Q: How does a binder grip a mostly helical surface where a few greasy side chains lie among water-loving glutamates and amides? That is the problem at this site on dynein light chain from Filarioidea.

The target is: MFNRQPFSQLRRQSRRWHNSSKKSRPPEITIRSTDFNEQLQEVVKENVKQAMNRCSTENEVASFLKRKFDELEGPCWNCIVGRNFGSHVECTSYIHLIYCKISVILYKID

The starting nanobody is: QVQLQESGGGLVQPGGSLRLSCAASGRLRKPLTLSWFRQAPGKEREFVAVALWIDNTAFYADSVQGRFTVSRDDAKNTVYLQMNSLKPEDTAVYYCAIGDRVSARRLRDYWGQGTQVTVSA

Backbone model:
Amino acid sequence: MFNRQPFSQLRRQSRRWHNSSKKSRPPEITIRSTDFNEQLQEVVKENVKQAMNRCSTENEVASFLKRKFDELEGPCWNCIVGRNFGSHVECTSYIHLIYCKISVILYKID
Amino acid sequence: QVQLQESGGGLVQPGGSLRLSCAASGRLRKPLTLSWFRQAPGKEREFVAVALWIDNTAFYADSVQGRFTVSRDDAKNTVYLQMNSLKPEDTAVYYCAIGDRVSARRLRDYWGQGTQVTVSA
Repeated sequence: MFNRQPFSQLRRQSRRWHNSSKKSRPPEITIRSTDFNEQLQEVVKENVKQAMNRCSTENEVASFLKRKFDELEGPCWNCIVGRNFGSHVECTSYIHLIYCKISVILYKID
Repeated sequence: QVQLQESGGGLVQPGGSLRLSCAASGRLRKPLTLSWFRQAPGKEREFVAVALWIDNTAFYADSVQGRFTVSRDDAKNTVYLQMNSLKPEDTAVYYCAIGDRVSARRLRDYWGQGTQVTVSA
């Protein structure tokens, strides 16, 4: 158990993930590129908020979003969540958004 | 051709309730979403609510959460927005929309013409 420092570690971790707290206002979801219509974009935004509130890691957020969209439109959706990465995917349908400097790419391949 | 027609708007006092209806005509291929948006004068259209066609899971803008409820009556091909505890800030033209998966790559939105809701004493 190295570097177990309670308050500074908790505040730092909380600031990174939970600083965009549930009731403070930044509607910080920015749509970068998508072929979704306006209605489906709102569905994604709400699911991203739920994922960020419920999940602790980027991998959990990706799994959460993928599963929600498999339920909505059928398999197989894919999701990549992270900060600074490049990507290039061939896909049938997709959305790329930024939330609190975290990039989310949700896409489907036929 | 799918056409949507809203109704049920009107003038109501603060704290009152209204139920908006959105009648759909025509054939949808694979409907995914039904939603309500609103636009106040001089402002951009803003999201109010969306429900998933498959299971009626609904999401709401923070400003209306707990006061508005979306529902659907498939027998009447009609979508509803129940608006309770109305505030002057809810004054706007309300639009319904249905999102339809018309092909593997194309989603299509169908929009109604809007119905005016005015909340004032």

A: Polar groups that lose their water need new partners, and greasy ones need a close fit. Every structure and outcome here is computed, not measured. Numbering runs sequentially along each chain, with no antibody scheme.

At the start, binder T33, S35, G99 and D109 hydrogen-bond to target Q39. Binder V50 and L52 cover target V43, while binder R45 and R101 form salt bridges with target E38 and E73, respectively.

Q: Is V50I+F59M+R108I an upgrade for the binder?

A: No, it is predicted to be a large downgrade. In the baseline, the best design so far, binder V50 rests on target V43 and binder F59 on target E46, while binder R108 has no steady partner. The mutant cannot be placed reliably, so no single mutation can be blamed.

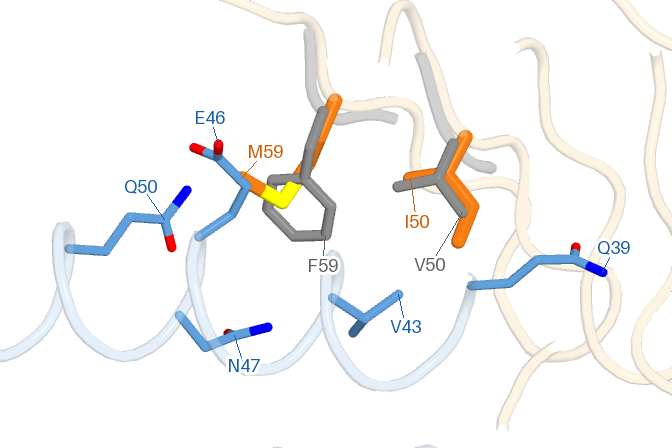
V50I and F59M are overlaid on the baseline pose near target Q39, V43 and E46, with old side chains gray, new ones orange and target residues blue. Dashes in these pictures mark polar contacts in a single prediction; the text follows the consensus of the predictions, so the two can differ.

Q: What is the expected binding outcome of D109Y?

A: Probably greatly diminished binding. Binder D109, in CDR3, hydrogen-bonds to target N37 and Q39. The mutant has no dependable pose, but a bulky ring plausibly fits poorly where a short carboxylate meets those amides.

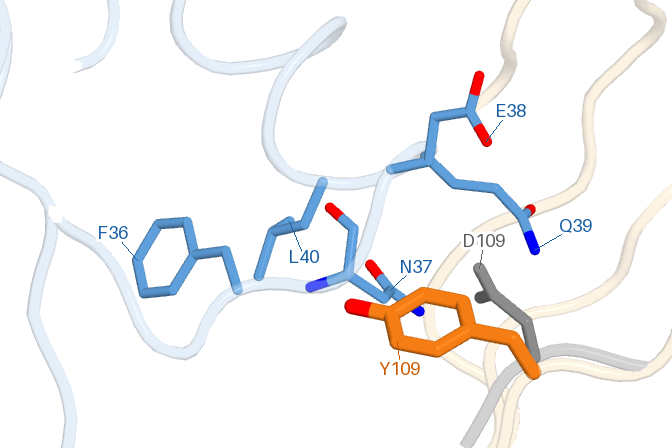
D109Y is overlaid on the baseline pose near target N37 and Q39.

Q: Would you expect A58I to loosen this binder's hold on the target?

A: No, the predicted hold tightens, and A58I joins the baseline. Neither side chain at this CDR2 position keeps steady contact with the target, so the contacts do not explain the gain.

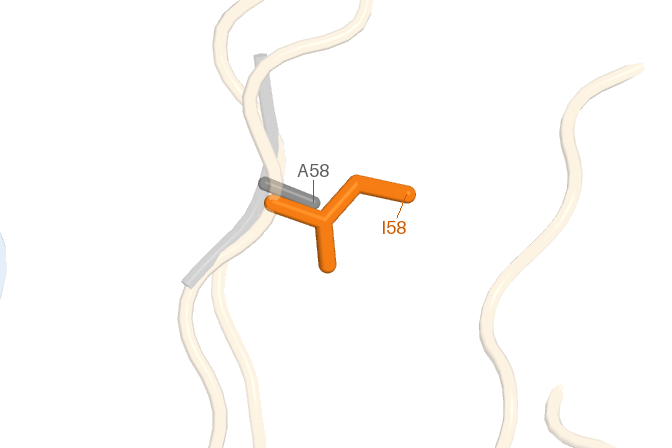
A58I is shown with no target residue close enough to draw.

Q: True or false: V50F+I98F would boost the binder's affinity for the target.

A: False; predicted affinity falls sharply. Binder F50 spreads beyond target V43 onto E42 and E46. Meanwhile, target Q39 loses its hydrogen bonds to the binder backbone at 98 and 99, and its packing with binder T33. The added bulk may pry that region apart, though either ring could be responsible.

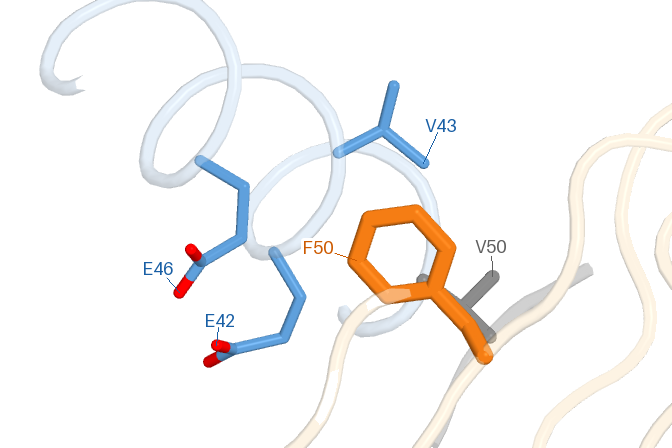
V50F is shown with target E42, V43 and E46.

Q: Categorise I54V: affinity-enhancing, affinity-reducing, or affinity-neutral.

A: Affinity-neutral in the prediction, so the baseline stays. Binder I54, in CDR2, grazes target E71 and L72, and valine settles against that leucine. The extra carbon seems to matter little.

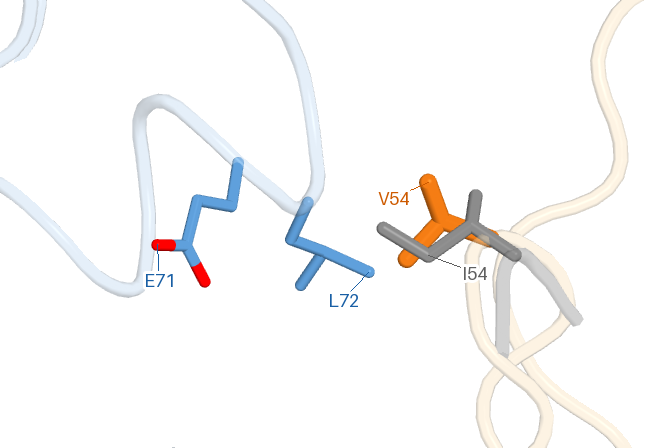
I54V is shown with target E71 and L72.

Q: Is I54N+A97D+R101Y an upgrade?

A: No, a large predicted downgrade, with no reliable pose. Binder I54 only skims the target, but A97 lies against target Q39, and binder R101 pairs with target E73. Adding an acid and removing a base probably suits this acidic site poorly, though the effects are not separated.

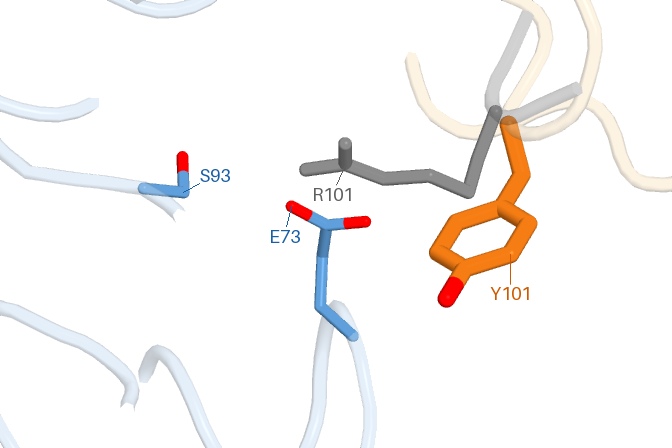
R101Y is overlaid on the baseline pose near target E73 and S93.

Q: What is the expected binding outcome of L52V+A104S+R105G?

A: Probably diminished binding. Binder V52 still meets target V43 and L72, but binder positions 104 and 105 lose touch with target T92, and the binder's I98 backbone loses its hydrogen bond to target Q39. Any of these losses could contribute.

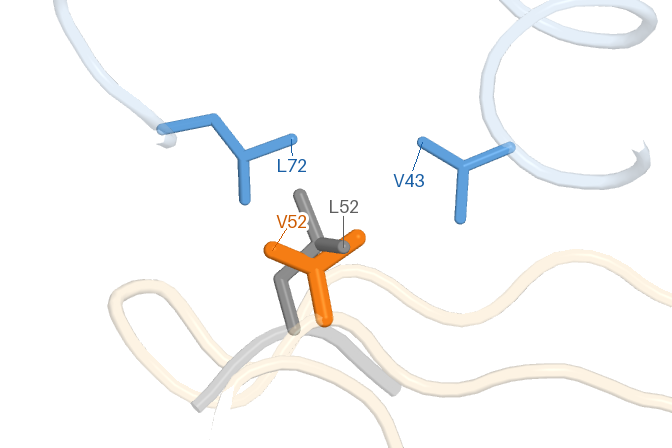
L52V is shown with target V43 and L72.

Q: Would you expect T33L+I54V+G99L to loosen the hold?

A: No, the modelled hold tightens, and all three mutations enter the baseline. In CDR1, binder L33 gives up threonine's hydrogen bond to target Q39 but lies across Q39, L40 and V43. In CDR3, binder L99 trades a backbone bond to target Q39 for contact with N37 and L40. Binder F59 also reaches target Q50. Since I54V alone is neutral, the leucines probably help by covering greasy surface, though their shares are unknown.

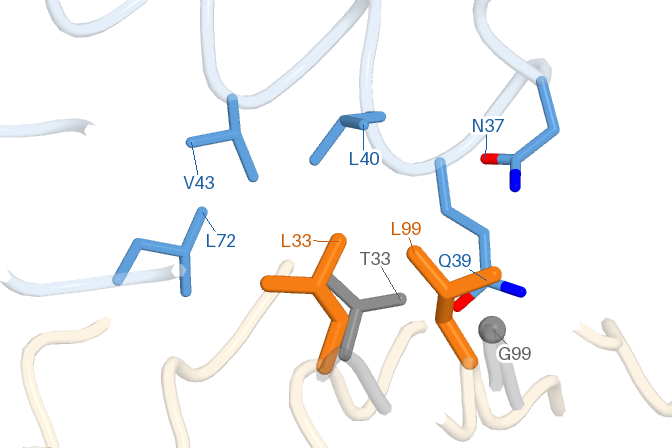
T33L and G99L are shown with target N37, Q39, L40 and V43.

Q: True or false: S35Y+L99S would boost affinity.

A: False; computed affinity drops steeply, and no trustworthy pose emerges. Binder S35 hydrogen-bonds to target Q39 at close quarters, where tyrosine may not fit. Serine at binder position 99 would also offer target L40 much less cover than leucine does.

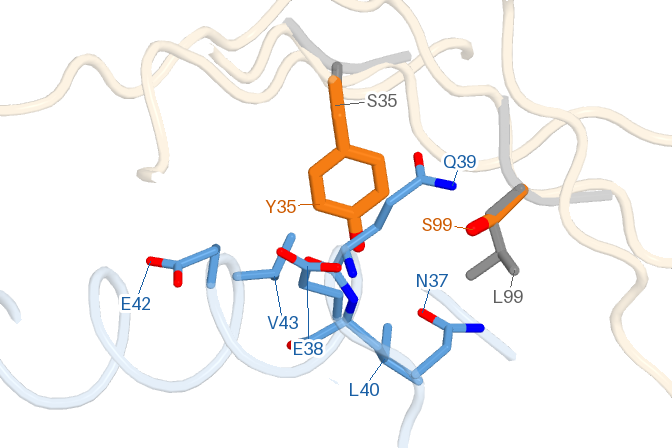
S35Y and L99S are overlaid on the baseline pose near target N37, Q39 and L40.

Q: Is L52S+V54D+F59Y affinity-enhancing, affinity-reducing, or affinity-neutral?

A: Affinity-reducing, as modelled. Binder S52 loses target V43 and only brushes L72, binder D54 has no steady partner, and the binder's I98 backbone lets go of target Q39. Binder Y59 gains a hydrogen bond to target N47, which apparently cannot offset the losses.

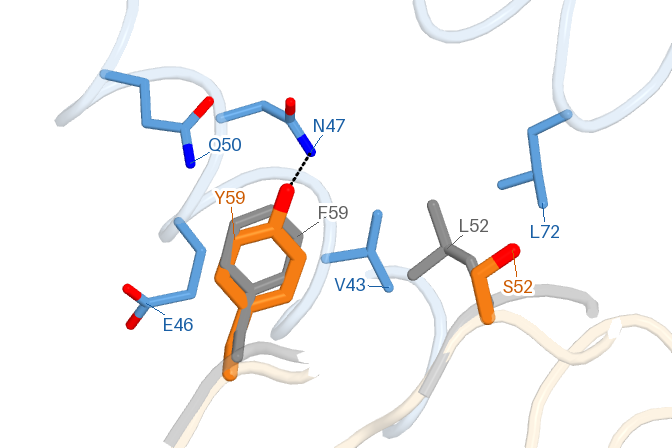
F59Y and L52S are shown with target V43, E46, N47 and L72.

Q: Is F59D an upgrade?

A: No, the prediction is a large downgrade. Binder F59, in CDR2, lies against target E46 and Q50. Aspartate instead forms a salt bridge with target K68, and binder A97 loses contact with target Q39. An ion pair seems a poor substitute for the ring's broad surface.

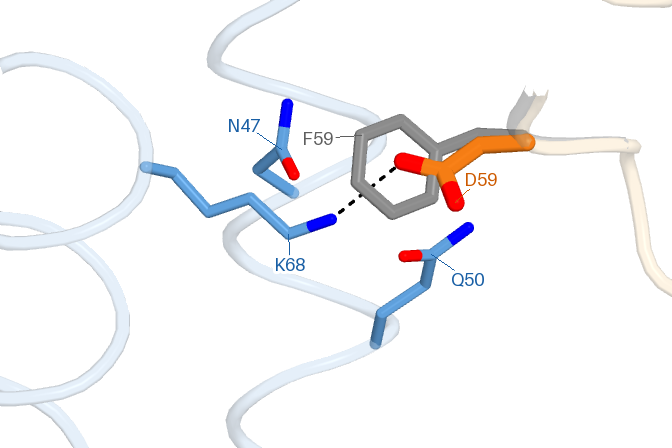
F59D is shown near target N47, Q50 and K68, with the old binder overlaid on the new pose.

Q: What is the expected binding outcome of F59R+A97K+D109Y?

A: Probably much diminished binding, with no credible pose. The mutant replaces the ring beside target E46 and Q50, puts a long charged chain where alanine meets target Q39, and repeats D109Y, harmful alone on the starting design. Added positive charge does not appear sufficient, even against an acidic site.

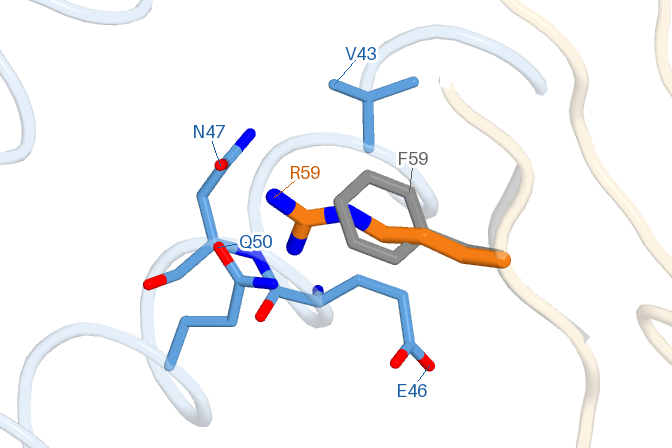
F59R is overlaid on the baseline pose near target E46 and Q50.

Q: Would you expect L32R+L107V+D109S to loosen the hold?

A: Yes, it is predicted to loosen. Binder R32 exchanges leucine's contact with target E73 for a hydrogen bond to the target's L72 backbone. Binder S109 bonds to target Q39, and binder V107 remains marginal. However, binder I98 loses its backbone bond to target Q39 and binder L99 leaves target L40, which may outweigh the new bonds.

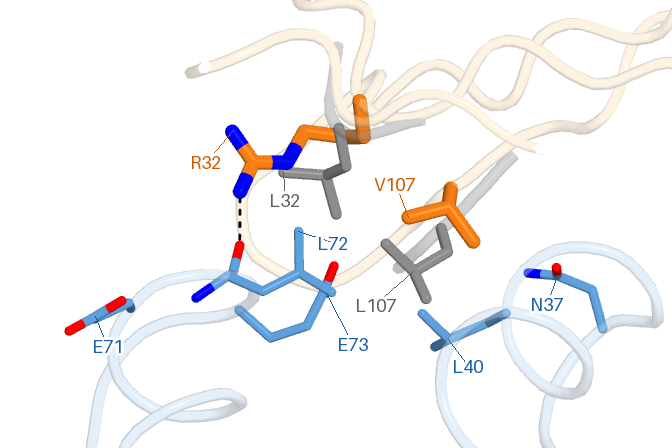
L32R and L107V are shown with target N37, L40, L72 and E73.

Q: True or false: L32F+L99F+L107P would boost affinity.

A: False; expected affinity goes far down. Binder F32 adds contact with target L72, but binder F99 loses target L40 and binder P107 holds nothing steadily. Farther off, binder F59 and W111 lose target Q50 and E38, respectively, suggesting that the whole nanobody sits less snugly.

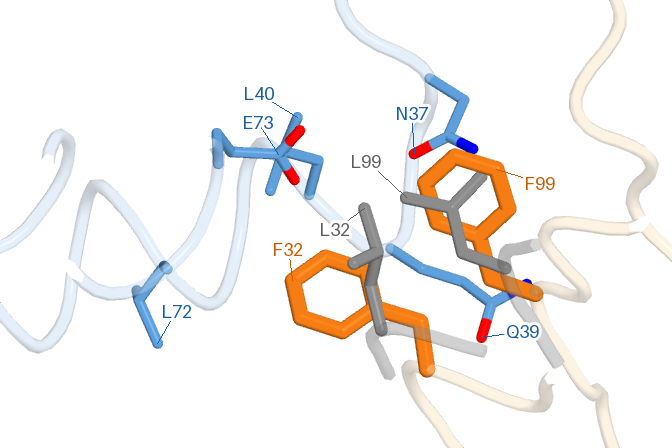
L99F and L32F are shown with target N37, L40, L72 and E73.

Q: Categorise W53V+I98M: affinity-enhancing, affinity-reducing, or affinity-neutral.

A: Affinity-enhancing by prediction, and both mutations join the baseline. Binder position 53 has no steady target contact before or after, and M98 keeps the backbone bond to target Q39. Binder L32 even loses target E73, so the contacts leave this gain unexplained.

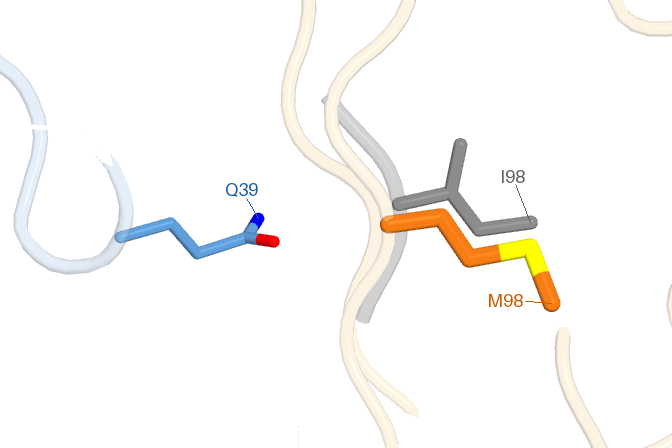
I98M is shown with target Q39.

Q: Is L52F+L99M+L107I an upgrade?

A: No, a large computed downgrade. Binder F52 keeps target V43 and adds L72, and binder I107 stays peripheral. Binder M99, however, only skims target L40, where leucine sits firmly. All three positions remain hydrophobic, so shape probably matters as well as greasiness.

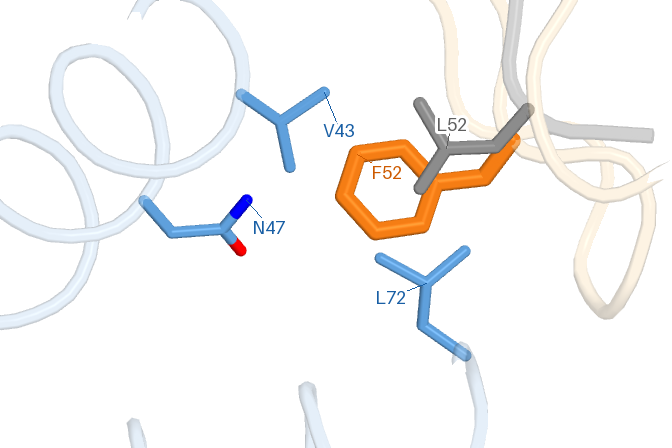
L52F is shown with target V43, N47 and L72.

Q: What is the expected binding outcome of N56G+A104S?

A: Probably unchanged binding, and the baseline stays. Neither binder position has a lasting target contact before or after, which fits the result.

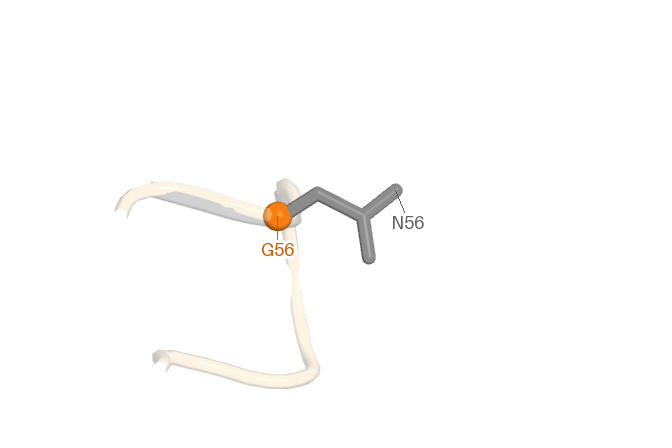
N56G is shown with no target residue close enough to draw.

Q: Would you expect V50Q+V54Y+L107Q to loosen the hold?

A: Yes, the predicted hold loosens greatly. Binder Q50 hydrogen-bonds to the target's Q39 backbone and binder Q107 to target E73, while binder Y54 just grazes target E71. Yet target V43 loses its packing with binder positions 50 and 52. The new polar bonds seem not to repay that loss.

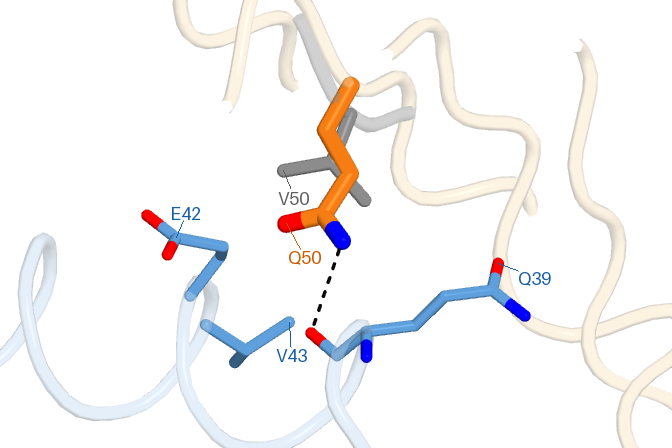
V50Q is shown with target Q39, E42 and V43.

Q: True or false: S35Q would boost affinity.

A: False; predicted affinity goes down. Binder Q35 still touches target Q39 but lacks serine's hydrogen bond, and contacts gained elsewhere do not compensate. A short hydroxyl side chain probably meets that amide at a better distance and angle.

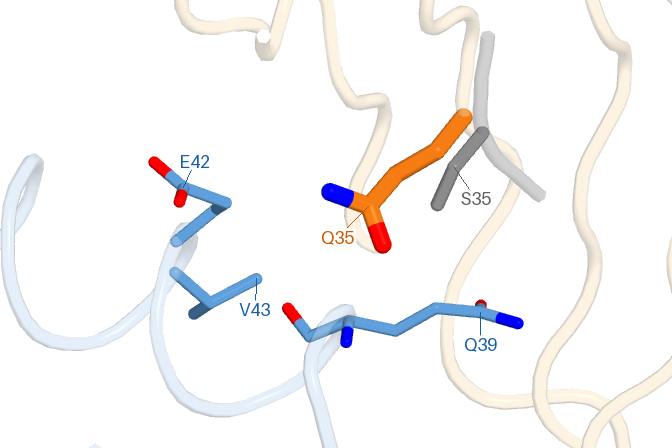
S35Q is shown with target Q39, E42 and V43.

Q: Which design comes out best overall?

A: The one carrying T33L+W53V+I54V+A58I+I98M+G99L. It is predicted to bind far better than the start, with a confidently modelled interface.

Its sequence is: QVQLQESGGGLVQPGGSLRLSCAASGRLRKPLLLSWFRQAPGKEREFVAVALVVDNTIFYADSVQGRFTVSRDDAKNTVYLQMNSLKPEDTAVYYCAMLDRVSARRLRDYWGQGTQVTVSA

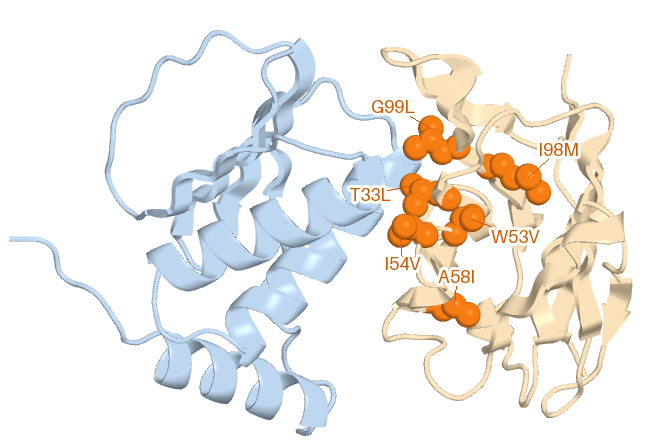
The final complex shows the target in pale blue and the binder in pale orange, with side chains that differ from the start as orange spheres.

Q: What does this target want from a binder?

A: The predictions favor a close fit around target Q39: a small hydrogen-bonding serine at binder position 35, a compact alanine at 97 and a backbone bond from 98. Next to it, target L40 and V43 are best covered by aliphatic side chains, here binder L33, V50, L52 and L99, though that evidence comes from combined mutations.

Around this center, the favored design lays binder F59 against target E46 and Q50, and its framework aromatics F37, F47 and W111 along the helix bearing target E38 and E42. Binder R45 and R101 supply positive partners for target E38 and E73.

The predictions disfavor larger residues at binder position 35, aspartate at 59 and tyrosine at 109. Mutants with charges at 97, or with rings or polar groups at 50, 52 or 99, also fare poorly. A new hydrogen bond or salt bridge seldom appears worth giving up well-fitted packing.